Q: The target is a HAD family hydrolase from Burkholderiaceae: MSIKGILFDAYGTLCDIRDKRRPFAKLVQASPDRQRARDLVMTRPFDLREAAREFDVDGVDLDVLEDDLAAELASIELFEEVSEVLKHLRAGGLRLGVVSNLAQPYAEPLLRLLPFDLDAYAWSFSVGSLKPDSAIFTAALDMLDLSPDEILMVGDTFDADYEGARKSGMHALHLDREGVSERPVPTIMTLRKLTDYAPG

The starting antibody Fv, numbered sequentially along its heavy (H:) and light (L:) chains, is: VH: QVQLQESGPGLVKPSQTLSLTCSFSGFSSSINSLDVGWIRQPSGKGLEWLAYIDADDNELYNPSLKSRLTISKDTSKNQVSLKITSVTAADTAVYFCARVKVTGIGYWGQGTLVTVSS VL: DIQMTQSTSSLSASVGDRVTITCRASQRIDNYLAWYQQKPGKAVKLLIYVASNLQSGVPSRFSGSGSGTDYTLTISSLQQEDFATYFCQQNFSNQYTFGQGTKLEIK

Modelled complex:
Amino acid sequence: MSIKGILFDAYGTLCDIRDKRRPFAKLVQASPDRQRARDLVMTRPFDLREAAREFDVDGVDLDVLEDDLAAELASIELFEEVSEVLKHLRAGGLRLGVVSNLAQPYAEPLLRLLPFDLDAYAWSFSVGSLKPDSAIFTAALDMLDLSPDEILMVGDTFDADYEGARKSGMHALHLDREGVSERPVPTIMTLRKLTDYAPG
Amino acid sequence: QVQLQESGPGLVKPSQTLSLTCSFSGFSSSINSLDVGWIRQPSGKGLEWLAYIDADDNELYNPSLKSRLTISKDTSKNQVSLKITSVTAADTAVYFCARVKVTGIGYWGQGTLVTVSS
Amino acid sequence: DIQMTQSTSSLSASVGDRVTITCRASQRIDNYLAWYQQKPGKAVKLLIYVASNLQSGVPSRFSGSGSGTDYTLTISSLQQEDFATYFCQQNFSNQYTFGQGTKLEIK
Repeated sequence: MSIKGILFDAYGTLCDIRDKRRPFAKLVQASPDRQRARDLVMTRPFDLREAAREFDVDGVDLDVLEDDLAAELASIELFEEVSEVLKHLRAGGLRLGVVSNLAQPYAEPLLRLLPFDLDAYAWSFSVGSLKPDSAIFTAALDMLDLSPDEILMVGDTFDADYEGARKSGMHALHLDREGVSERPVPTIMTLRKLTDYAPG
Repeated sequence: QVQLQESGPGLVKPSQTLSLTCSFSGFSSSINSLDVGWIRQPSGKGLEWLAYIDADDNELYNPSLKSRLTISKDTSKNQVSLKITSVTAADTAVYFCARVKVTGIGYWGQGTLVTVSS
Repeated sequence: DIQMTQSTSSLSASVGDRVTITCRASQRIDNYLAWYQQKPGKAVKLLIYVASNLQSGVPSRFSGSGSGTDYTLTISSLQQEDFATYFCQQNFSNQYTFGQGTKLEIK
């Protein structure tokens, strides 16, 4: 089977938050039942205030957390090579998608930055499942209409992205932008290397 | 299209330093955008990876040979060089330079024979 | 260090034959395996990457398969120009290693 599609992680792979304030993490830490909040924050389509109500959070200033969220979302930028690489891969006939563990408010800012609409978006808050669980990868496969052995997963989180994709039968590359990993797996430092999978 | 050509001394005496050069032509790419590696093949034997240098100047060496190997770029000449110190007869081989990709070694030079003999 | 073993050093075949060449890795390599063709006096040519992906410009009679530690290169109908030596190579680790080669000879 030939590689016919590429799945990307979002944050840390396609884009970065330049002004990290961690409002959802602060909300989870303030929750009376932290384990329940941790389980739900990225598997349900919550905005910040909906999550606060669902987790019964008290003792935080939600207006401050909303300001933190707005600052984070405004600071999101694509990594410098991303637009060029995505255009090259699409021109090469590859199907492209995203598989991401994230809270709902972080999806739309990424979509506005992308150079074109991709073929699949498997958001954990939409699917109700997190990487490395098979359900989120199965959702992405169904959206791409490809078999697992035709897909390359690329991401910067080893357990969620590399091992998750491998357990689901996909090919995988680990992304280490800082060059600090000593993992015994195929590793790239930039998405520019992915053009090696395009025919032209 | 990128074309690769090895250049070497042909004959080297034991204990000397072997110097090899890989020249790139085809005018569509500079070595600043390429990952370049060296592979060797002793007569009648298999292929042995030696070293590579990537577009960001990261160097990677075969660990069993690392203490004797140096890979470098000269961007003004559009060349990549390999040096092997303290050579012995075991270093007699055909030496290839190649363009390395994450998918494999996509383009190989024709190879240059180096013989280590007293 | 990942050892790549091609158990057959030489094969004899005729034009039109179906030929398989095998390669075994000493550990799991997650399909990061390439196949190369070497002819005397010619540059080495990449045929297959990531176990089963056909390199651009390579005839469709070449195919790759396998998983885990066991991989094969298949030539479905051998042509005159296919008589060569074939090497497998793992690029799973950054310490690339090659099989010792399989020479395909005319019968």

A: All structures and binding effects here are predicted from modelled interfaces, not measured.

Q: The first round makes H:T103F and L:Y32H. Which binds more tightly, the variant or the start?

A: The variant is predicted to, by a wide margin, and becomes the parent. In CDR-H3, phenylalanine lies against the target's D196 and Y197 as threonine did, but offers a broader, aromatic surface. In CDR-L1, histidine keeps tyrosine's hydrogen bond to the target's A172 backbone and its contact with P186, but loses L173. This round cannot divide the credit.

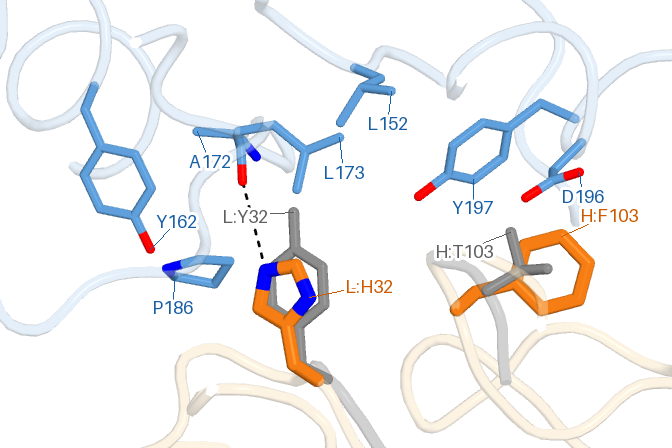
L:Y32H and H:T103F, with old side chains gray, new ones orange, and target residues including A172, P186, D196 and Y197 blue. Dashes in these pictures mark polar contacts in a single prediction; some don't hold up in repeat predictions, and the text doesn't count them.

Q: For L:D30E, what is the direction of any change in binding?

A: Steeply downward, in the prediction. This CDR-L1 aspartate hydrogen-bonds to the target's Y162 and rests against both it and R166. With glutamate, no reliable pose emerges. The charge is unchanged, so the extra methylene probably spoils the fit.

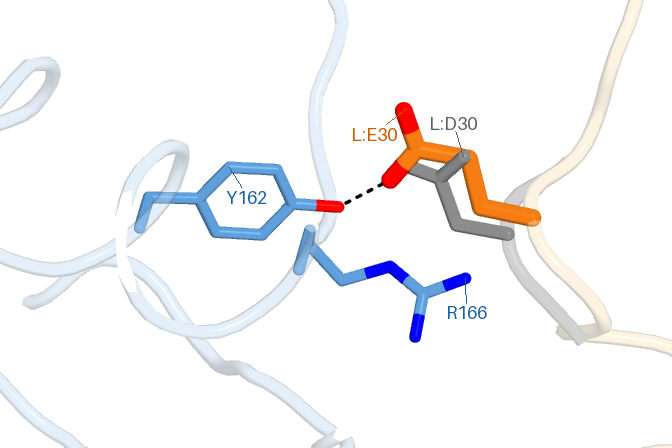
L:D30E beside the target's Y162 and R166.

Q: Would a variant with H:I31L and H:F103T outcompete the parent?

A: No, it is expected to lose. Neither residue at H:31, in CDR-H1, holds a steady target contact. H:T103 still meets the target's D196 and Y197, but D196 loses its salt bridge with H:R99 and its packing with H:V102. The ring may help seat the surrounding loop, though its effect is not isolated.

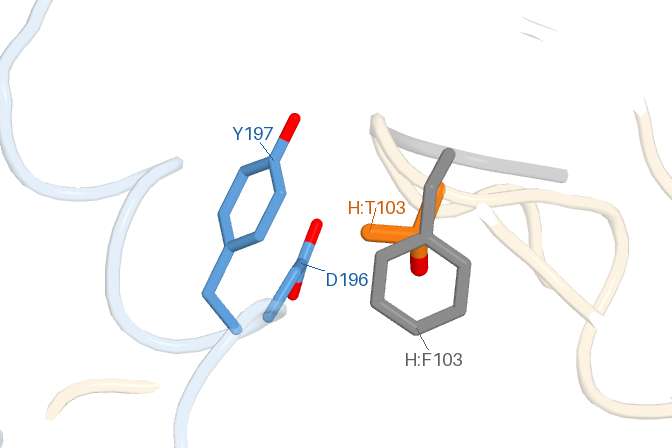
H:F103T beside the target's D196 and Y197.

Q: I'm deciding whether to order H:I31L with H:N32S and L:Q95P. Does it bind better or worse?

A: Better, by prediction, and all three carry forward. These CDR-H1 and CDR-L3 positions make no lasting target contact before or after, so their contacts don't explain the gain. Elsewhere, L:V50 picks up the target's I3, perhaps through a shift in loop shape.

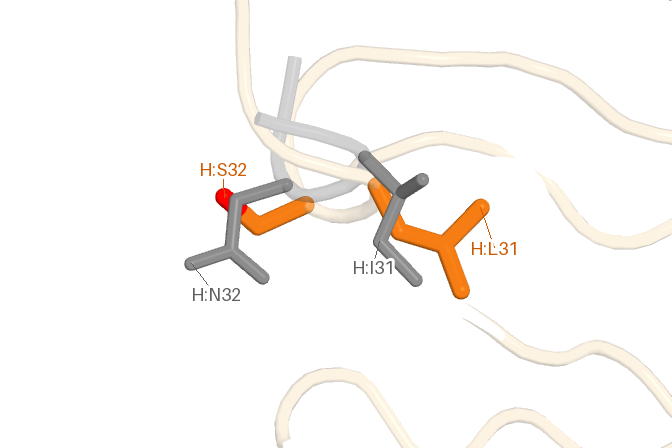
H:I31L and H:N32S, with no target residue near enough to draw.

Q: Which way does binding move with H:D54N and L:V50A?

A: Predicted binding falls sharply, with no dependable pose. H:D54 in CDR-H2 only grazes the target's K193, while L:V50 in CDR-L2 sits against its I3 and H171. Removing a negative charge near lysine could hurt, as could shrinking a hydrophobic contact.

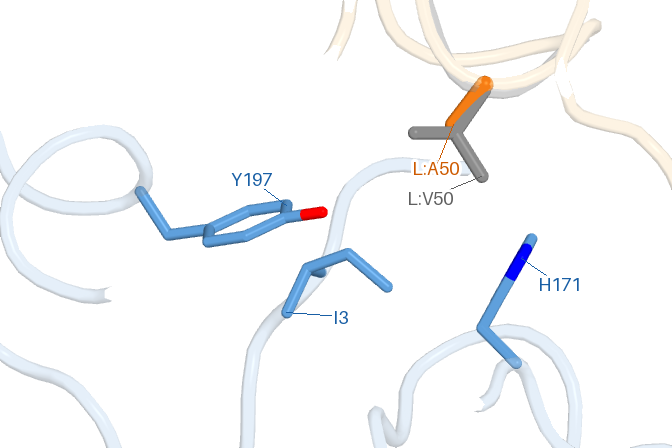
L:V50A near the target's I3, H171 and Y197.

Q: Compare H:V102D with the parent: which binds more tightly?

A: The parent, by a large computed margin. This CDR-H3 valine nestles among the target's L173, D196 and Y197, with a backbone hydrogen bond to D196. The variant cannot be placed with confidence. Aspartate would probably bury a charge against nonpolar surface, next to another acid.

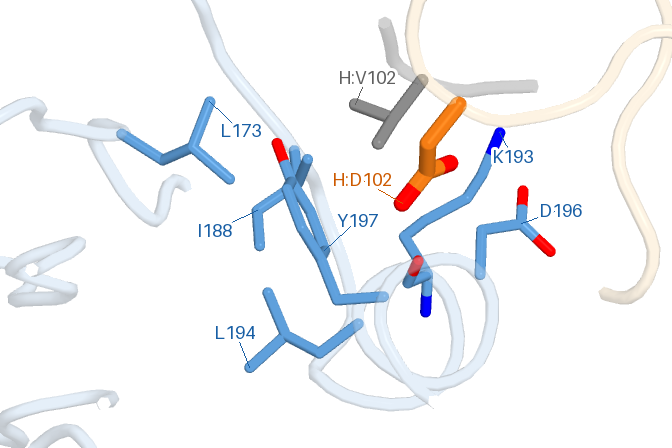
H:V102D among target residues including L173, D196 and Y197.

Q: For H:D54E with L:D30E, how does binding change, if at all?

A: It is predicted to deteriorate. The longer H:E54 reaches the target's K193 for a salt bridge. L:E30 keeps its hydrogen bond and packing with the target's Y162, but gives up the packing and salt bridge with R166. Also lost are the L:R28 salt bridge to E163, the L:H32 hydrogen bond to A172 and the L:V50 contact with I3. The light-chain losses seem to outweigh the new bridge.

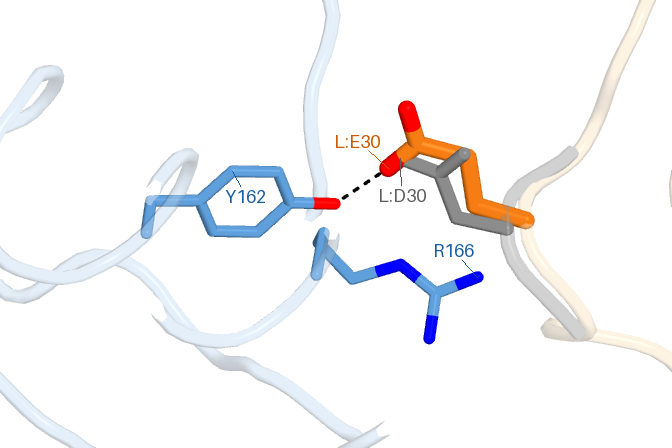
L:D30E with the target's Y162 and R166.

Q: Would L:H32Y outcompete the parent?

A: Yes, the prediction says it plausibly would, and it becomes the parent. The restored tyrosine bonds to the target's A172 backbone and leans on P186, just as histidine did, while H:V102 loses packing against D196 and L:V50 against I3. The contacts don't explain the gain, though the larger ring may fill the site better. This suggests histidine was not what helped in the first round.

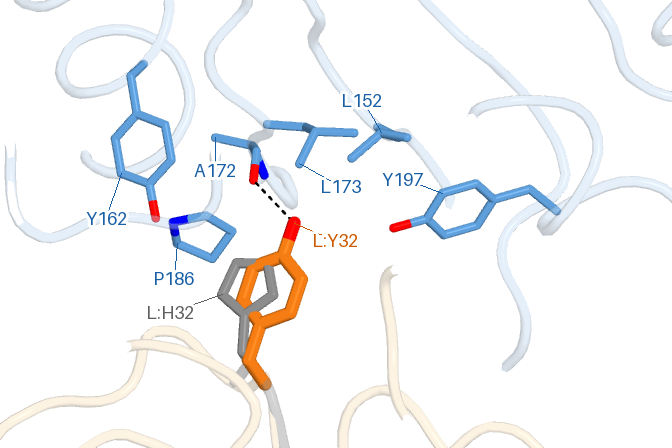
L:H32Y among target residues including A172, L173 and P186.

Q: Suppose I order H:F103T with L:V50Y and L:N53R. Is binding better or worse?

A: Far worse, as modelled, with no settled pose. In the parent, H:F103 covers the target's D196 and Y197, L:V50 meets H171, and L:N53 in CDR-L2 touches S2 and hydrogen-bonds to the I3 backbone. Losing the ring could be responsible, as could crowding CDR-L2 with bulkier side chains.

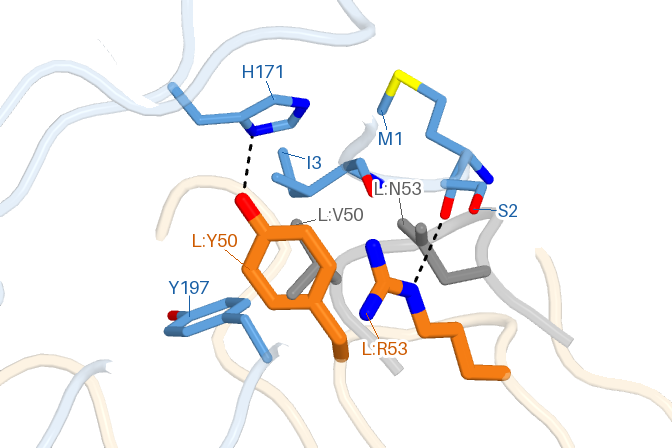
L:N53R and L:V50Y near target residues including S2, I3 and H171.

Q: Where does binding go with H:K101H, H:V102D and L:Y32I?

A: Far downward in the prediction, leaving no trustworthy pose. In the parent, H:K101 lies along the target's D196, H:V102 against L173 and K193, and L:Y32 against P186. H:V102D already does badly alone, and isoleucine lacks the polar group tyrosine can offer the target's A172 backbone. The effect of H:K101H is unclear.

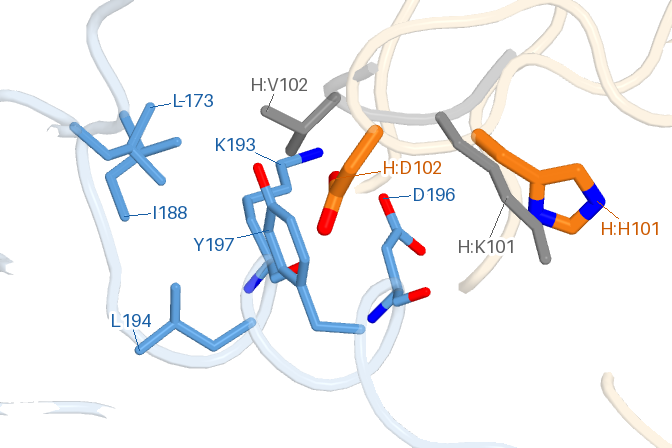
H:V102D and H:K101H laid onto the parent's pose, near the target's L173, K193 and D196.

Q: Which binds more tightly, the parent or a variant with H:R99K, L:R28K and L:S52T?

A: The parent is predicted to, by far, and the variant's placement is uncertain. L:R28 in CDR-L1 forms a salt bridge with the target's E163, L:S52 in CDR-L2 brushes M1, and H:R99 in CDR-H3 has no persistent contact in this parent. Lysine keeps the charge but lacks arginine's reach and forked hydrogen bonding, which may matter. No single mutation can be blamed.

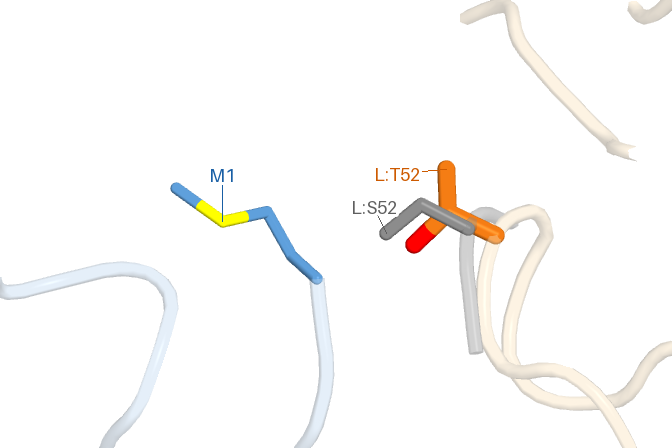
L:S52T beside the target's M1.

Q: For H:D54Y, H:D56L and H:N58I, what is the direction of any change?

A: Strongly downward, as computed. The original CDR-H2 residues only skim the target's K193, T190 and M189, respectively. The variant binds in a different modelled pose: H:Y54 meets K193, D196 and Y197 and hydrogen-bonds to D196, H:L56 meets L173, P186 and Y197, and H:I58 meets Y197. The more hydrophobic loop seems to take over surface that CDR-H3 and the light chain used to better effect.

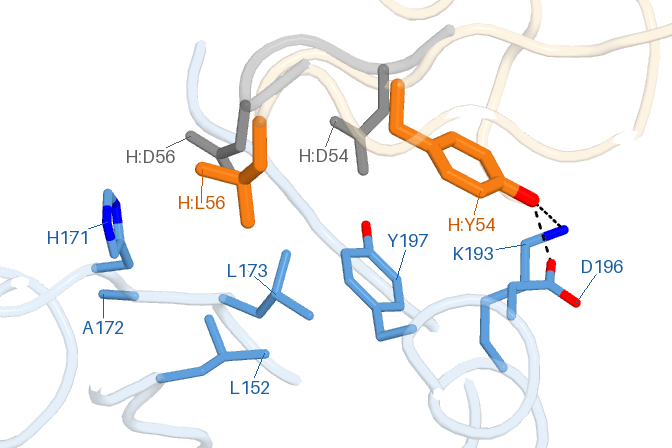
H:D56L and H:D54Y, with the parent laid onto the new pose, near the target's L173, K193, D196 and Y197.

Q: Would H:F103T with L:D30E and L:N53S outcompete the parent?

A: No, it is expected to lose heavily, and has no clear pose. It removes the ring from the target's D196 and Y197, lengthens the acid at Y162 and R166, and shortens the side chain bonded to the I3 backbone. L:D30E might suffice, given its earlier result alone.

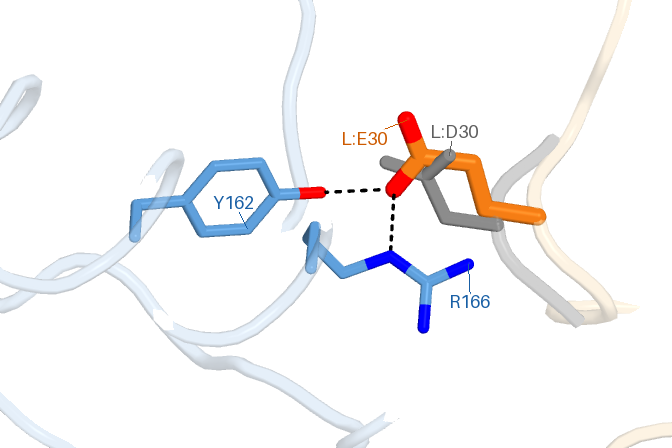
L:D30E next to the target's Y162 and R166.

Q: I'm considering ordering L:D30E with L:N31H. Better or worse than the parent?

A: Much worse, by prediction, with no reliable placement. L:D30 engages the target's Y162 and R166, whereas its neighbour L:N31 only just reaches R166 and H171. Any cost of the larger histidine cannot be separated from that of the glutamate.

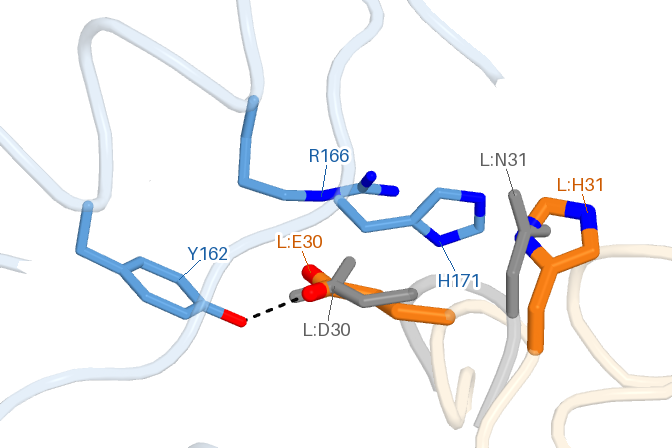
L:D30E and L:N31H near the target's Y162, R166 and H171.

Q: Which direction does binding move with L:D30E alone on this parent?

A: Sharply downward again in the prediction, and the pose is unresolved. Aspartate combines a hydrogen bond to the target's Y162 with a salt bridge to R166 and packs against both. Its shorter length appears to suit serving both partners at once.

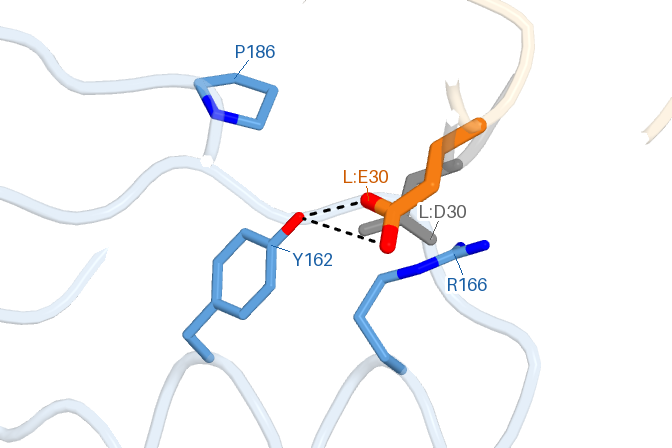
L:D30E near the target's Y162, R166 and P186.

Q: Compare H:N58K, L:N31H and L:V50Y together with the parent. Which holds the target more tightly?

A: The parent, by a wide predicted margin; the variant finds no convincing pose. H:N58 and L:N31 sit at the fringe of the interface, while L:V50 presses on the target's H171. All three side chains grow, so crowding is plausible, but its source is not isolated.

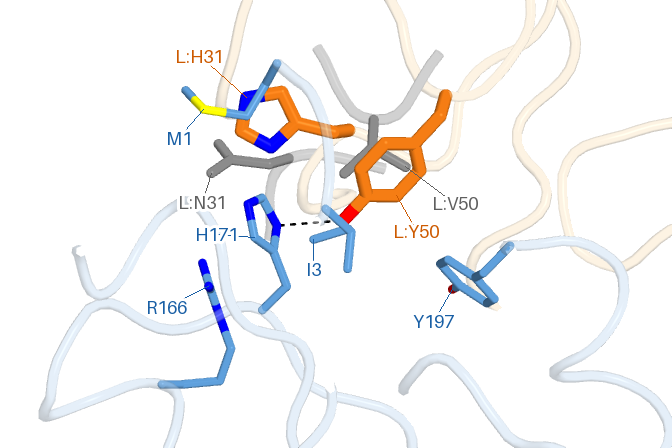
L:V50Y and L:N31H near target residues including I3, R166 and H171.

Q: For H:D56E, H:F103T and L:N53R, which way does binding shift, if at all?

A: Predicted binding drops greatly, with no firm pose. H:D56 scarcely reaches the target's T190, whereas H:F103 lies on D196 and Y197, and L:N53 holds S2 and the I3 backbone. Threonine offers less surface, and arginine may be too long for that backbone bond, but the causes remain entangled.

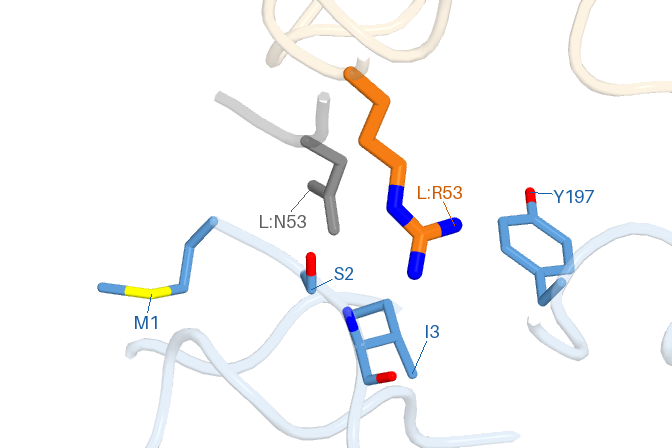
L:N53R near the target's M1, S2, I3 and Y197.

Q: Which design ranks best overall?

A: The one carrying H:I31L, H:N32S, H:T103F and L:Q95P, with L:Y32 restored. It has a confidently modelled interface and is predicted to bind far better than the start: VH: QVQLQESGPGLVKPSQTLSLTCSFSGFSSSLSSLDVGWIRQPSGKGLEWLAYIDADDNELYNPSLKSRLTISKDTSKNQVSLKITSVTAADTAVYFCARVKVFGIGYWGQGTLVTVSS VL: DIQMTQSTSSLSASVGDRVTITCRASQRIDNYLAWYQQKPGKAVKLLIYVASNLQSGVPSRFSGSGSGTDYTLTISSLQQEDFATYFCQQNFSNPYTFGQGTKLEIK

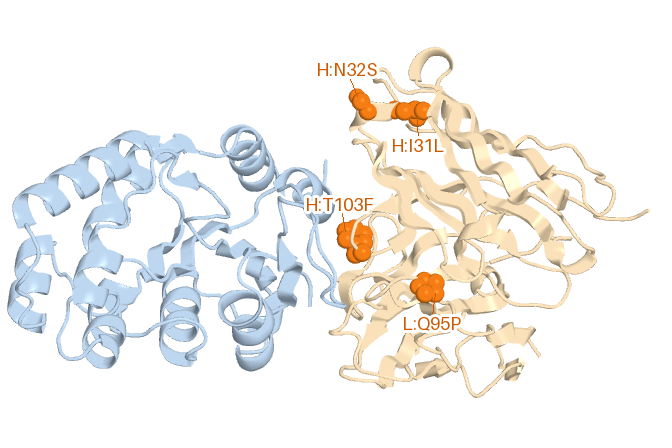
The final complex, with the target pale blue, the binder pale orange, and side chains that differ from the start as orange spheres.

Q: What does this target want from a binder?

A: In the heavy chain, the predictions favor a compact nonpolar H:V102 against the target's L173 and K193, and an aromatic H:F103 over D196 and Y197, although H:103 never changes alone. H:K101 also rests on D196, and the acidic H:D35 pairs with K193.

In the light chain, they favor the short acid L:D30 at the target's Y162 and R166, and tyrosine over histidine at L:32, by A172 and P186. With less certainty, they support a basic L:R28 at E163, a modest hydrophobic L:V50 at H171, and the L:N53 amide at the I3 backbone. The aromatic L:F92 covers the target's P184, V185 and P186 but, like H:D35, is never varied.

The predictions argue most directly against glutamate at L:30 and aspartate at H:102. Combined mutations also caution against a bulkier CDR-L2 or a hydrophobic CDR-H2, and suggest that keeping a charge is not enough when the side chain's length or shape changes.